Substitutions in a minibinder designed against a Lachnospiraceae HicB-like antitoxin

The target was the HicB-like antitoxin of toxin-antitoxin system domain-containing protein from Lachnospiraceae.

Target sequence: MTYYYPAVIRKKEDGYRVDVIDLEDCYGEGKTKEEALEDARYAGVNWLLVESEESMDFPRQTHLDDIVLGEGEEKTMLAFLMPKEGWDE

Starting binder sequence: SFLLAMKLVLKLVRALKDASAKEQKVIVEYYVKAIEKEFELVKDQMDDKAPVKKVYELLEEAQENPDDRKKLKKILKRLNGIFVKAAFH

Predicted starting complex, target first:
């Protein structure tokens, strides 16, 4: 099962931070954009896995066009591939 | 394994959902000890040792806040995020 949520890429003094804005306190960090995006993908899958133990009523997806960017920020859609049994792929 | 550590975190999340207020402290103590034991078996597999210190800090923080469900959920999401990265990286 794959879930999609928008993310905001923010340049920081010492790298990048990527926030998955619809998921509370869900973000990734890294020295490069690619590393921060990958870290955010892991964070999002983890967020949904933990949340799913309480409820499958996940947050509503913000439409990418509705996101207002600050200075130097970028936006993108991330895909979160939920593992099945085994966690192997 | 990291997968078993992740399973214990998810079991703790589910157990807290169903727990009464008086059961929460005992449940937190039990699962935090179980997670710590499992982590001890696998921590040497981590290439970067900074996350090892963070795991112990998060486990201690969970033990110190057994009655704060909102804080526990945030702690457990962060803790499981470390295990997810270790398992799939």
């Amino acid at each position: 099962m794959t879930y999609y949520y928008p993310a905001v890429i923010r340049k920081k003094e010492d790298g990048y931070r990527v926030d998955v804005i619809d998921l509370e306190d869900c973000y990734g960090e890294g020295k490069t954009k690619e590393e921060a995006l990958e870290d955010a993908r892991y964070a999002g899958v983890n967020w949904l896995l933990v949340e799913s133990e309480e409820s499958m009523d996940f947050p509503r997806q913000t439409h990418l066009d509705d996101i207002v960017l600050g200075e130097g920020e970028e936006k993108t859609m991330l895909a979160f591939l939920m593992p099945k049994e085994g966690w192997d792929e | 394994s990291f997968l078993l550590a992740m399973k214990l975190v998810l079991k703790l999340v589910r157990a807290l959902k169903d727990a009464s207020a008086k059961e929460q402290k005992v449940i937190v103590e039990y699962y935090v000890k179980a997670i710590e034991k499992e982590f001890e078996l696998v921590k040497d597999q981590m290439d970067d040792k900074a996350p090892v210190k963070k795991v112990y800090e998060l486990l201690e923080e969970a033990q110190e806040n057994p009655d704060d469900r909102k804080k526990l959920k945030k702690i457990l999401k962060r803790l499981n995020g470390i295990f997810v990265k270790a398992a799939f990286h």

All structures and effects on binding were predicted computationally rather than measured.

The starting binder served as the reference for the first variant, L10E+K77L+N80D. In binder helix 1, L10 lay against target V50, E53 and W87. In helix 4, K77 touched target N46, W47 and V50 and formed a salt bridge with E51, while N80 hydrogen-bonded to target N46 and touched V50. The variant was expected to be a much weaker binder and could not be placed reliably on the target. Adding two carboxylates and removing a lysine probably suited this acidic surface poorly.

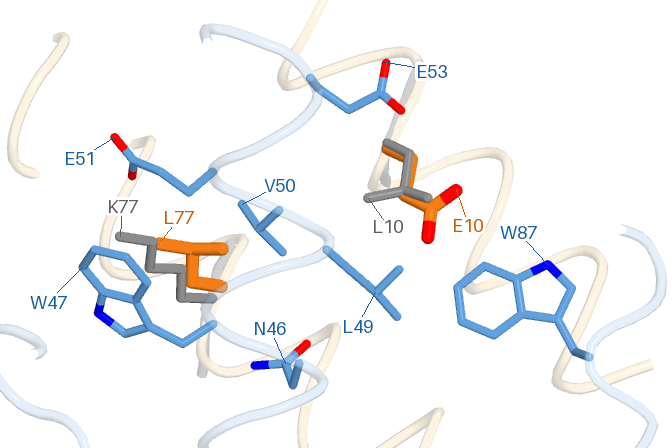
K77L and L10E, overlaid on the reference pose near target W47, V50, E51 and W87, with old side chains gray, new ones orange and target residues blue. Only one of the repeated predictions is pictured each time, with dashes for its possible hydrogen bonds; a bond that most other predictions lack is treated as absent in the text.

L10N+V84F replaced the same leucine together with V84, which rested on target N46 from helix 4. The pair was expected to hurt binding severely, and no dependable complex emerged. Asparagine may have removed useful nonpolar contact, or phenylalanine may have crowded target N46.

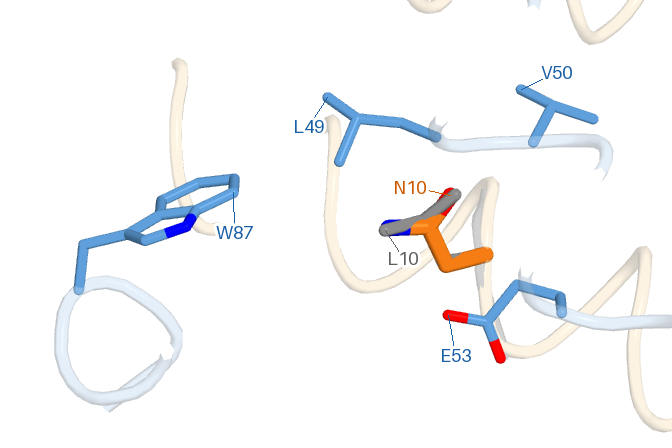
L10N beside target L49, V50, E53 and W87.

R14Y+G81N changed a helix 1 arginine paired with target E53 and a helix 4 glycine whose backbone hydrogen-bonded to target N46. A weaker binder was expected. Its position on the target was uncertain, but a lost salt bridge and a new side chain where the helix approached closely were both plausible costs.

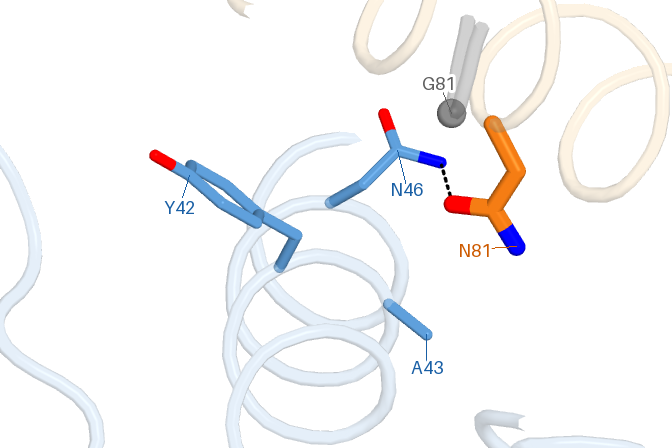
G81N near target Y42, A43 and N46.

In V13A+K73R, the original valine in helix 1 contacted target V50 and E53, and the lysine in helix 4 bridged target E51 and E54. These substitutions were expected to hurt greatly. No trustworthy contacts were available to explain why. Arginine kept the charge, so lost packing at position 13 was a reasonable suspect, although neither change was tested alone.

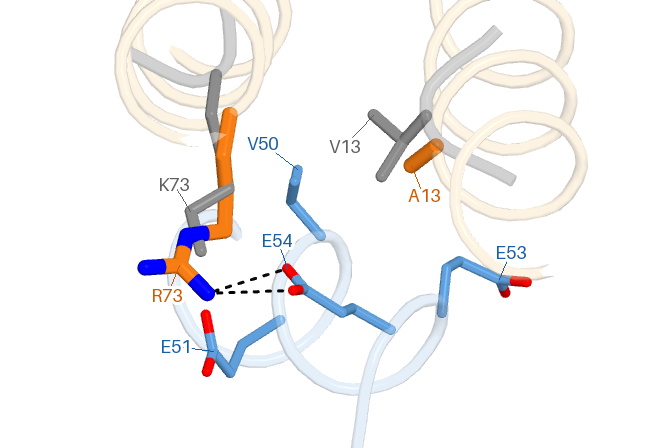
K73R and V13A with target V50, E51, E53 and E54.

R14P+K74R+K77G altered three basic residues: R14, the partner of target E53; K74 in helix 4, which only grazed target E24; and K77, which spanned target N46, W47, V50 and E51. The result was expected to be a weaker binder. P14 still touched target E53, and R74 reached target W47 and paired with E51, but G77 made little contact. Elsewhere the interface shifted, with binder R69 gaining a salt bridge to target E54 and binder L10 trading target W87 for L49. The gains apparently did not offset the losses, and both proline and glycine tend to destabilize helices.

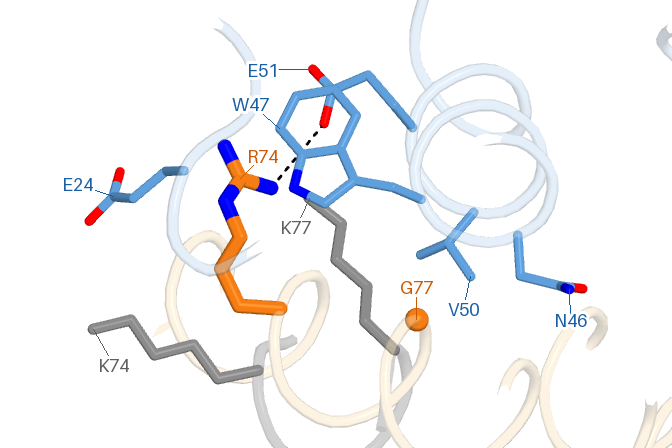
K77G and K74R near target E24, N46, W47, V50 and E51.

V13E+R14M+V84M replaced two helix 1 neighbors of target E53 and the valine on target N46. Binding was expected to be far weaker, and the modelled arrangement was unreliable. Introducing a negative charge beside target E53 while removing a positive one could have turned attraction into repulsion.

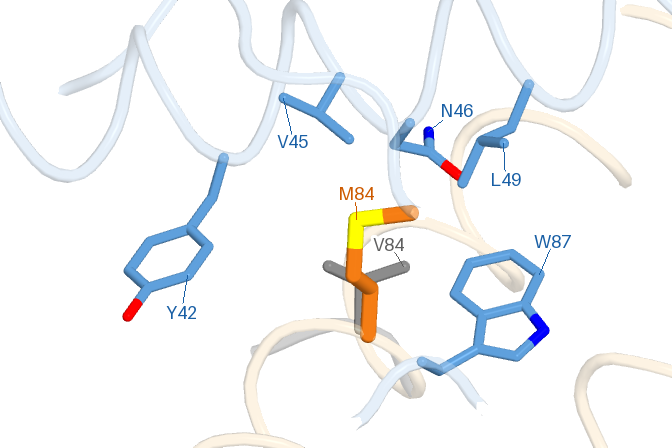
V84M, overlaid on the reference pose near target Y42, N46 and L49.

V13A+K17E+F88V shortened the valine facing target V50 and E53 and changed two other contact residues. K17 in helix 1 lay against target E54 and hydrogen-bonded to its backbone, while F88 in helix 4 met target Y42 through packing and a backbone hydrogen bond. The combination was expected to hurt considerably and gave no well-defined complex. Charge reversal beside target E54 and reduced nonpolar bulk were both possible causes.

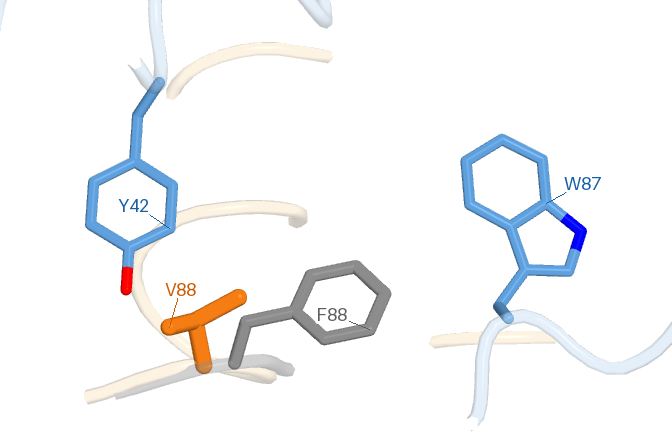
F88V, overlaid on the reference pose beside target Y42 and W87.

K17N+N80M exchanged two side chains that made hydrogen bonds, to the target's E54 backbone and to its N46, respectively. This variant was expected to be a much weaker binder. Its contacts could not be assigned with confidence, but asparagine lacks the reach and charge of lysine, and methionine probably could not replace the bond to target N46.

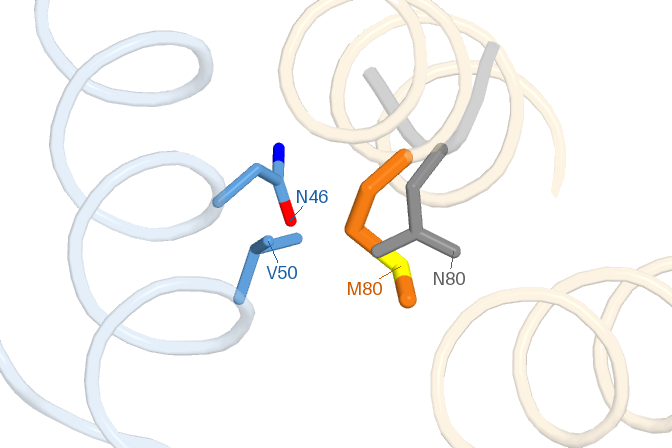
N80M next to target N46 and V50.

In R14V+K73W, both original residues formed salt bridges, R14 with target E53 and K73 with target E51 and E54. The substitutions were expected to hurt badly, leaving no credible binding geometry. The likely reason was the loss of positive charge opposite this glutamate cluster.

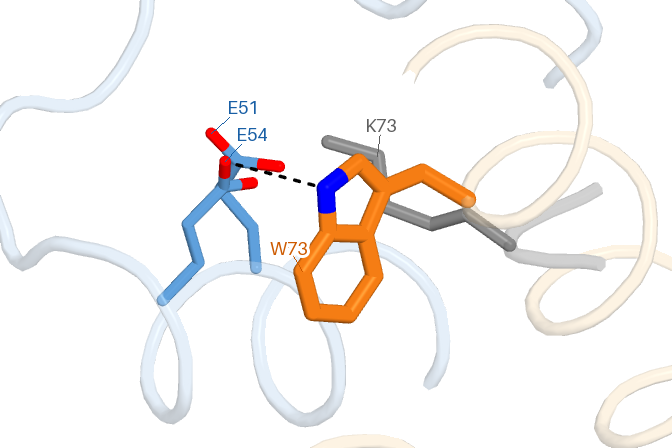
K73W opposite target E51 and E54.

L3Q+V13Y changed two helix 1 residues, L3 against target W87 and V13 against target V50 and E53. A far weaker binder was expected, with no settled placement. Glutamine may have been too polar for the tryptophan, or tyrosine too large for the valine's space.

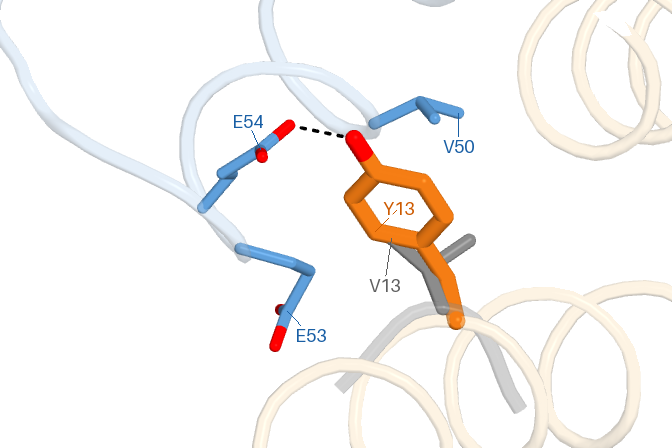
V13Y beside target V50, E53 and E54.

L3F+A21L changed the leucine on target W87 along with a helix 2 alanine that had no consistent target contact. This variant was expected to be a stronger binder and became the reference. F3 retained target W87 and also reached E89, although binder L10 lost its contact with that tryptophan. L21 stayed out of the interface. An aromatic ring plausibly suited target W87, but leucine at position 21 could also have contributed through the binder's fold.

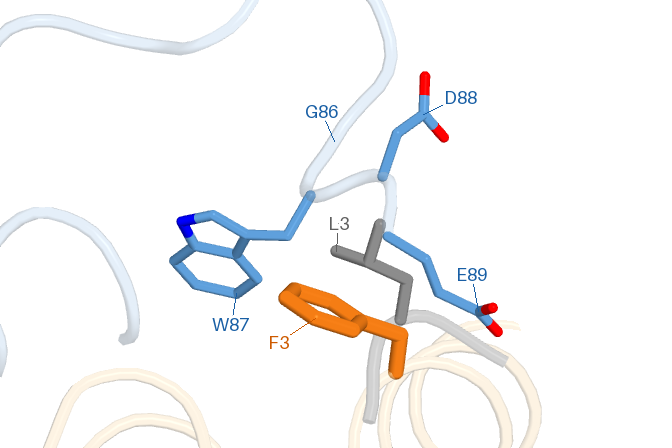
L3F with target G86, W87, D88 and E89.

L4R+K77R+A86E was built on that new reference. L4 in helix 1 and A86 in helix 4 made no persistent target contacts, whereas K77 engaged target N46, W47, V50 and E51. The substitutions were expected to help, and all three were carried into the reference. R77 kept the backbone hydrogen bond to target N46 and the contact with W47, but gave up V50 and the E51 salt bridge. Binder L10 regained target W87, K73 packed against target E54, and G81 recovered its backbone bond to target N46. Meanwhile, binder K74 lost a salt bridge to target E24, and F88 no longer rested on target Y42. Arginine's flat, charged end may have suited target W47, but these mixed changes did not identify the source of the gain.

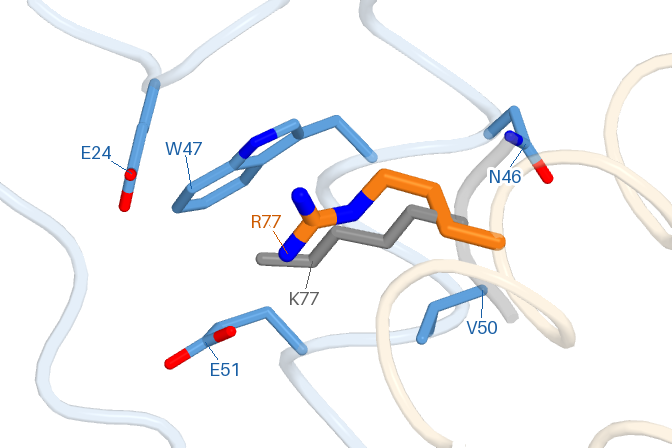
K77R near target N46, W47, V50 and E51.

V9I+F88L combined a helix 1 position without lasting target contact and F88, which now lay on target P83. The pair was expected to hurt. I9 remained off the interface, L88 touched target Y42 instead of P83, and binder L10 lost target L49. Aromatic rings often stack well on proline, an interaction that leucine may have failed to replace.

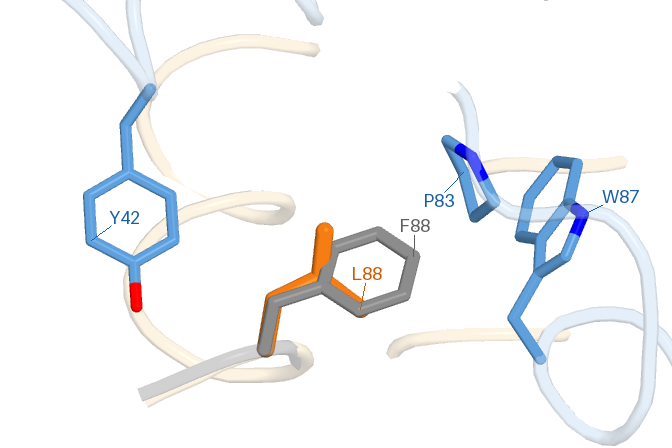
F88L among target Y42, P83 and W87.

E38V+R77K+F88L changed a helix 2 glutamate outside the interface, the arginine on target N46 and W47, and the phenylalanine on target P83. It was expected to be a much weaker binder. V38 made no stable contact, K77 recovered target V50 and the E51 salt bridge, and L88 again met target Y42. The larger penalty than with V9I+F88L was consistent with a preference for arginine at position 77, although an indirect effect of E38V could not be excluded.

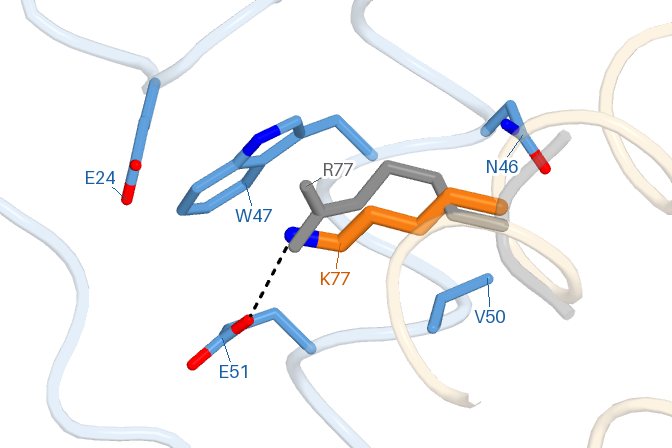
R77K near target N46, W47, V50 and E51.

M6Y+H89R replaced a helix 1 methionine lying on target W87 and the terminal histidine, which only brushed target Y42. These changes were expected to hurt substantially. Y6 lost target W87 and made only marginal contact with L49 and P83, binder L10 also lost the tryptophan, and R89 remained peripheral. The rigid tyrosine probably fitted this patch less well than the flexible methionine had.

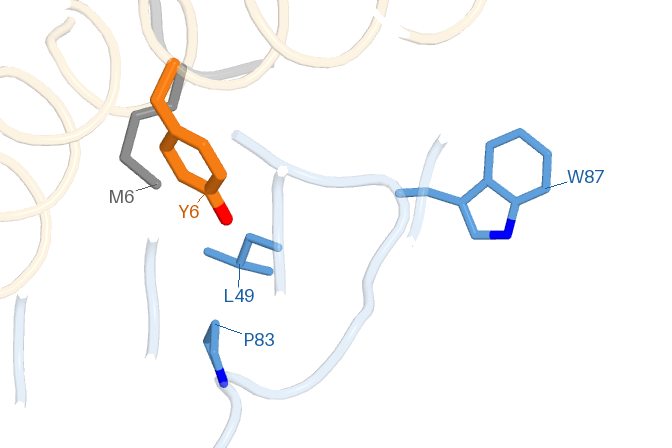
M6Y beside target L49, P83 and W87.

In K7Y+R14K+F88V, the original helix 1 residues K7 and R14 formed salt bridges with target D88 and E53, respectively, and F88 covered target P83. A much weaker binder was expected. Y7 had no sustained contact, K14 scarcely reached target E53, and V88 shifted to target Y42. Binder L10 also lost target L49 and W87, and K85 lost target Y42. Losing both salt bridges along with this packing likely explained the outcome, and lysine's charge alone appeared insufficient to hold the pairing at position 14.

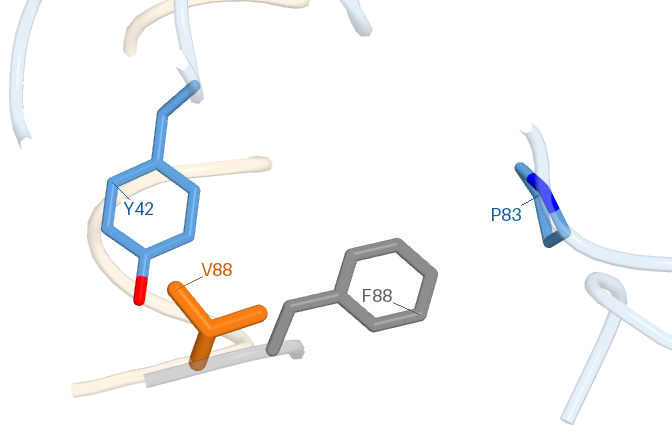
F88V with target Y42 and P83.

The best design overall carried L3F+L4R+A21L+K77R+A86E. It had a confidently predicted interface and was expected to be a much stronger binder than the starting design.

Final binder sequence: SFFRAMKLVLKLVRALKDASLKEQKVIVEYYVKAIEKEFELVKDQMDDKAPVKKVYELLEEAQENPDDRKKLKKILRRLNGIFVKEAFH

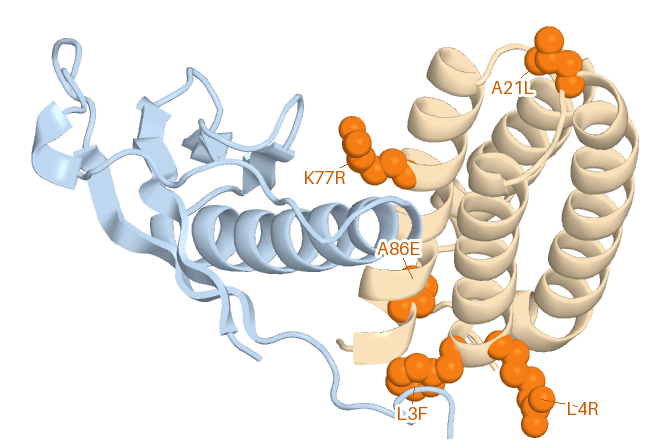
The whole final complex, with the target pale blue, the binder pale orange and side chains that differ from the start as orange spheres.

Overall, the predictions favored a binder whose helices 1 and 4 presented nonpolar contacts flanked by positive charges, although combined substitutions left each individual preference an inference. The favored packing placed aromatic F3 and flexible M6 on target W87, aliphatic L10 and V13 around target V50, and aromatic F88 on target P83. Binder K7, R14, K17, K73 and K85 met the target's acidic D88, E53, E54, E51/E54 and D39, respectively, while R77 lay on target W47. Around target N46, the predictions favored hydrogen-bonding N80, small G81 and compact V84. They disfavored variants that put acidic residues opposite the target's glutamates, removed the flanking positive charges, made positions 3 or 10 polar, resized position 13, enlarged positions 6, 81 or 84, shrank position 88, or introduced proline and glycine into the contact helices.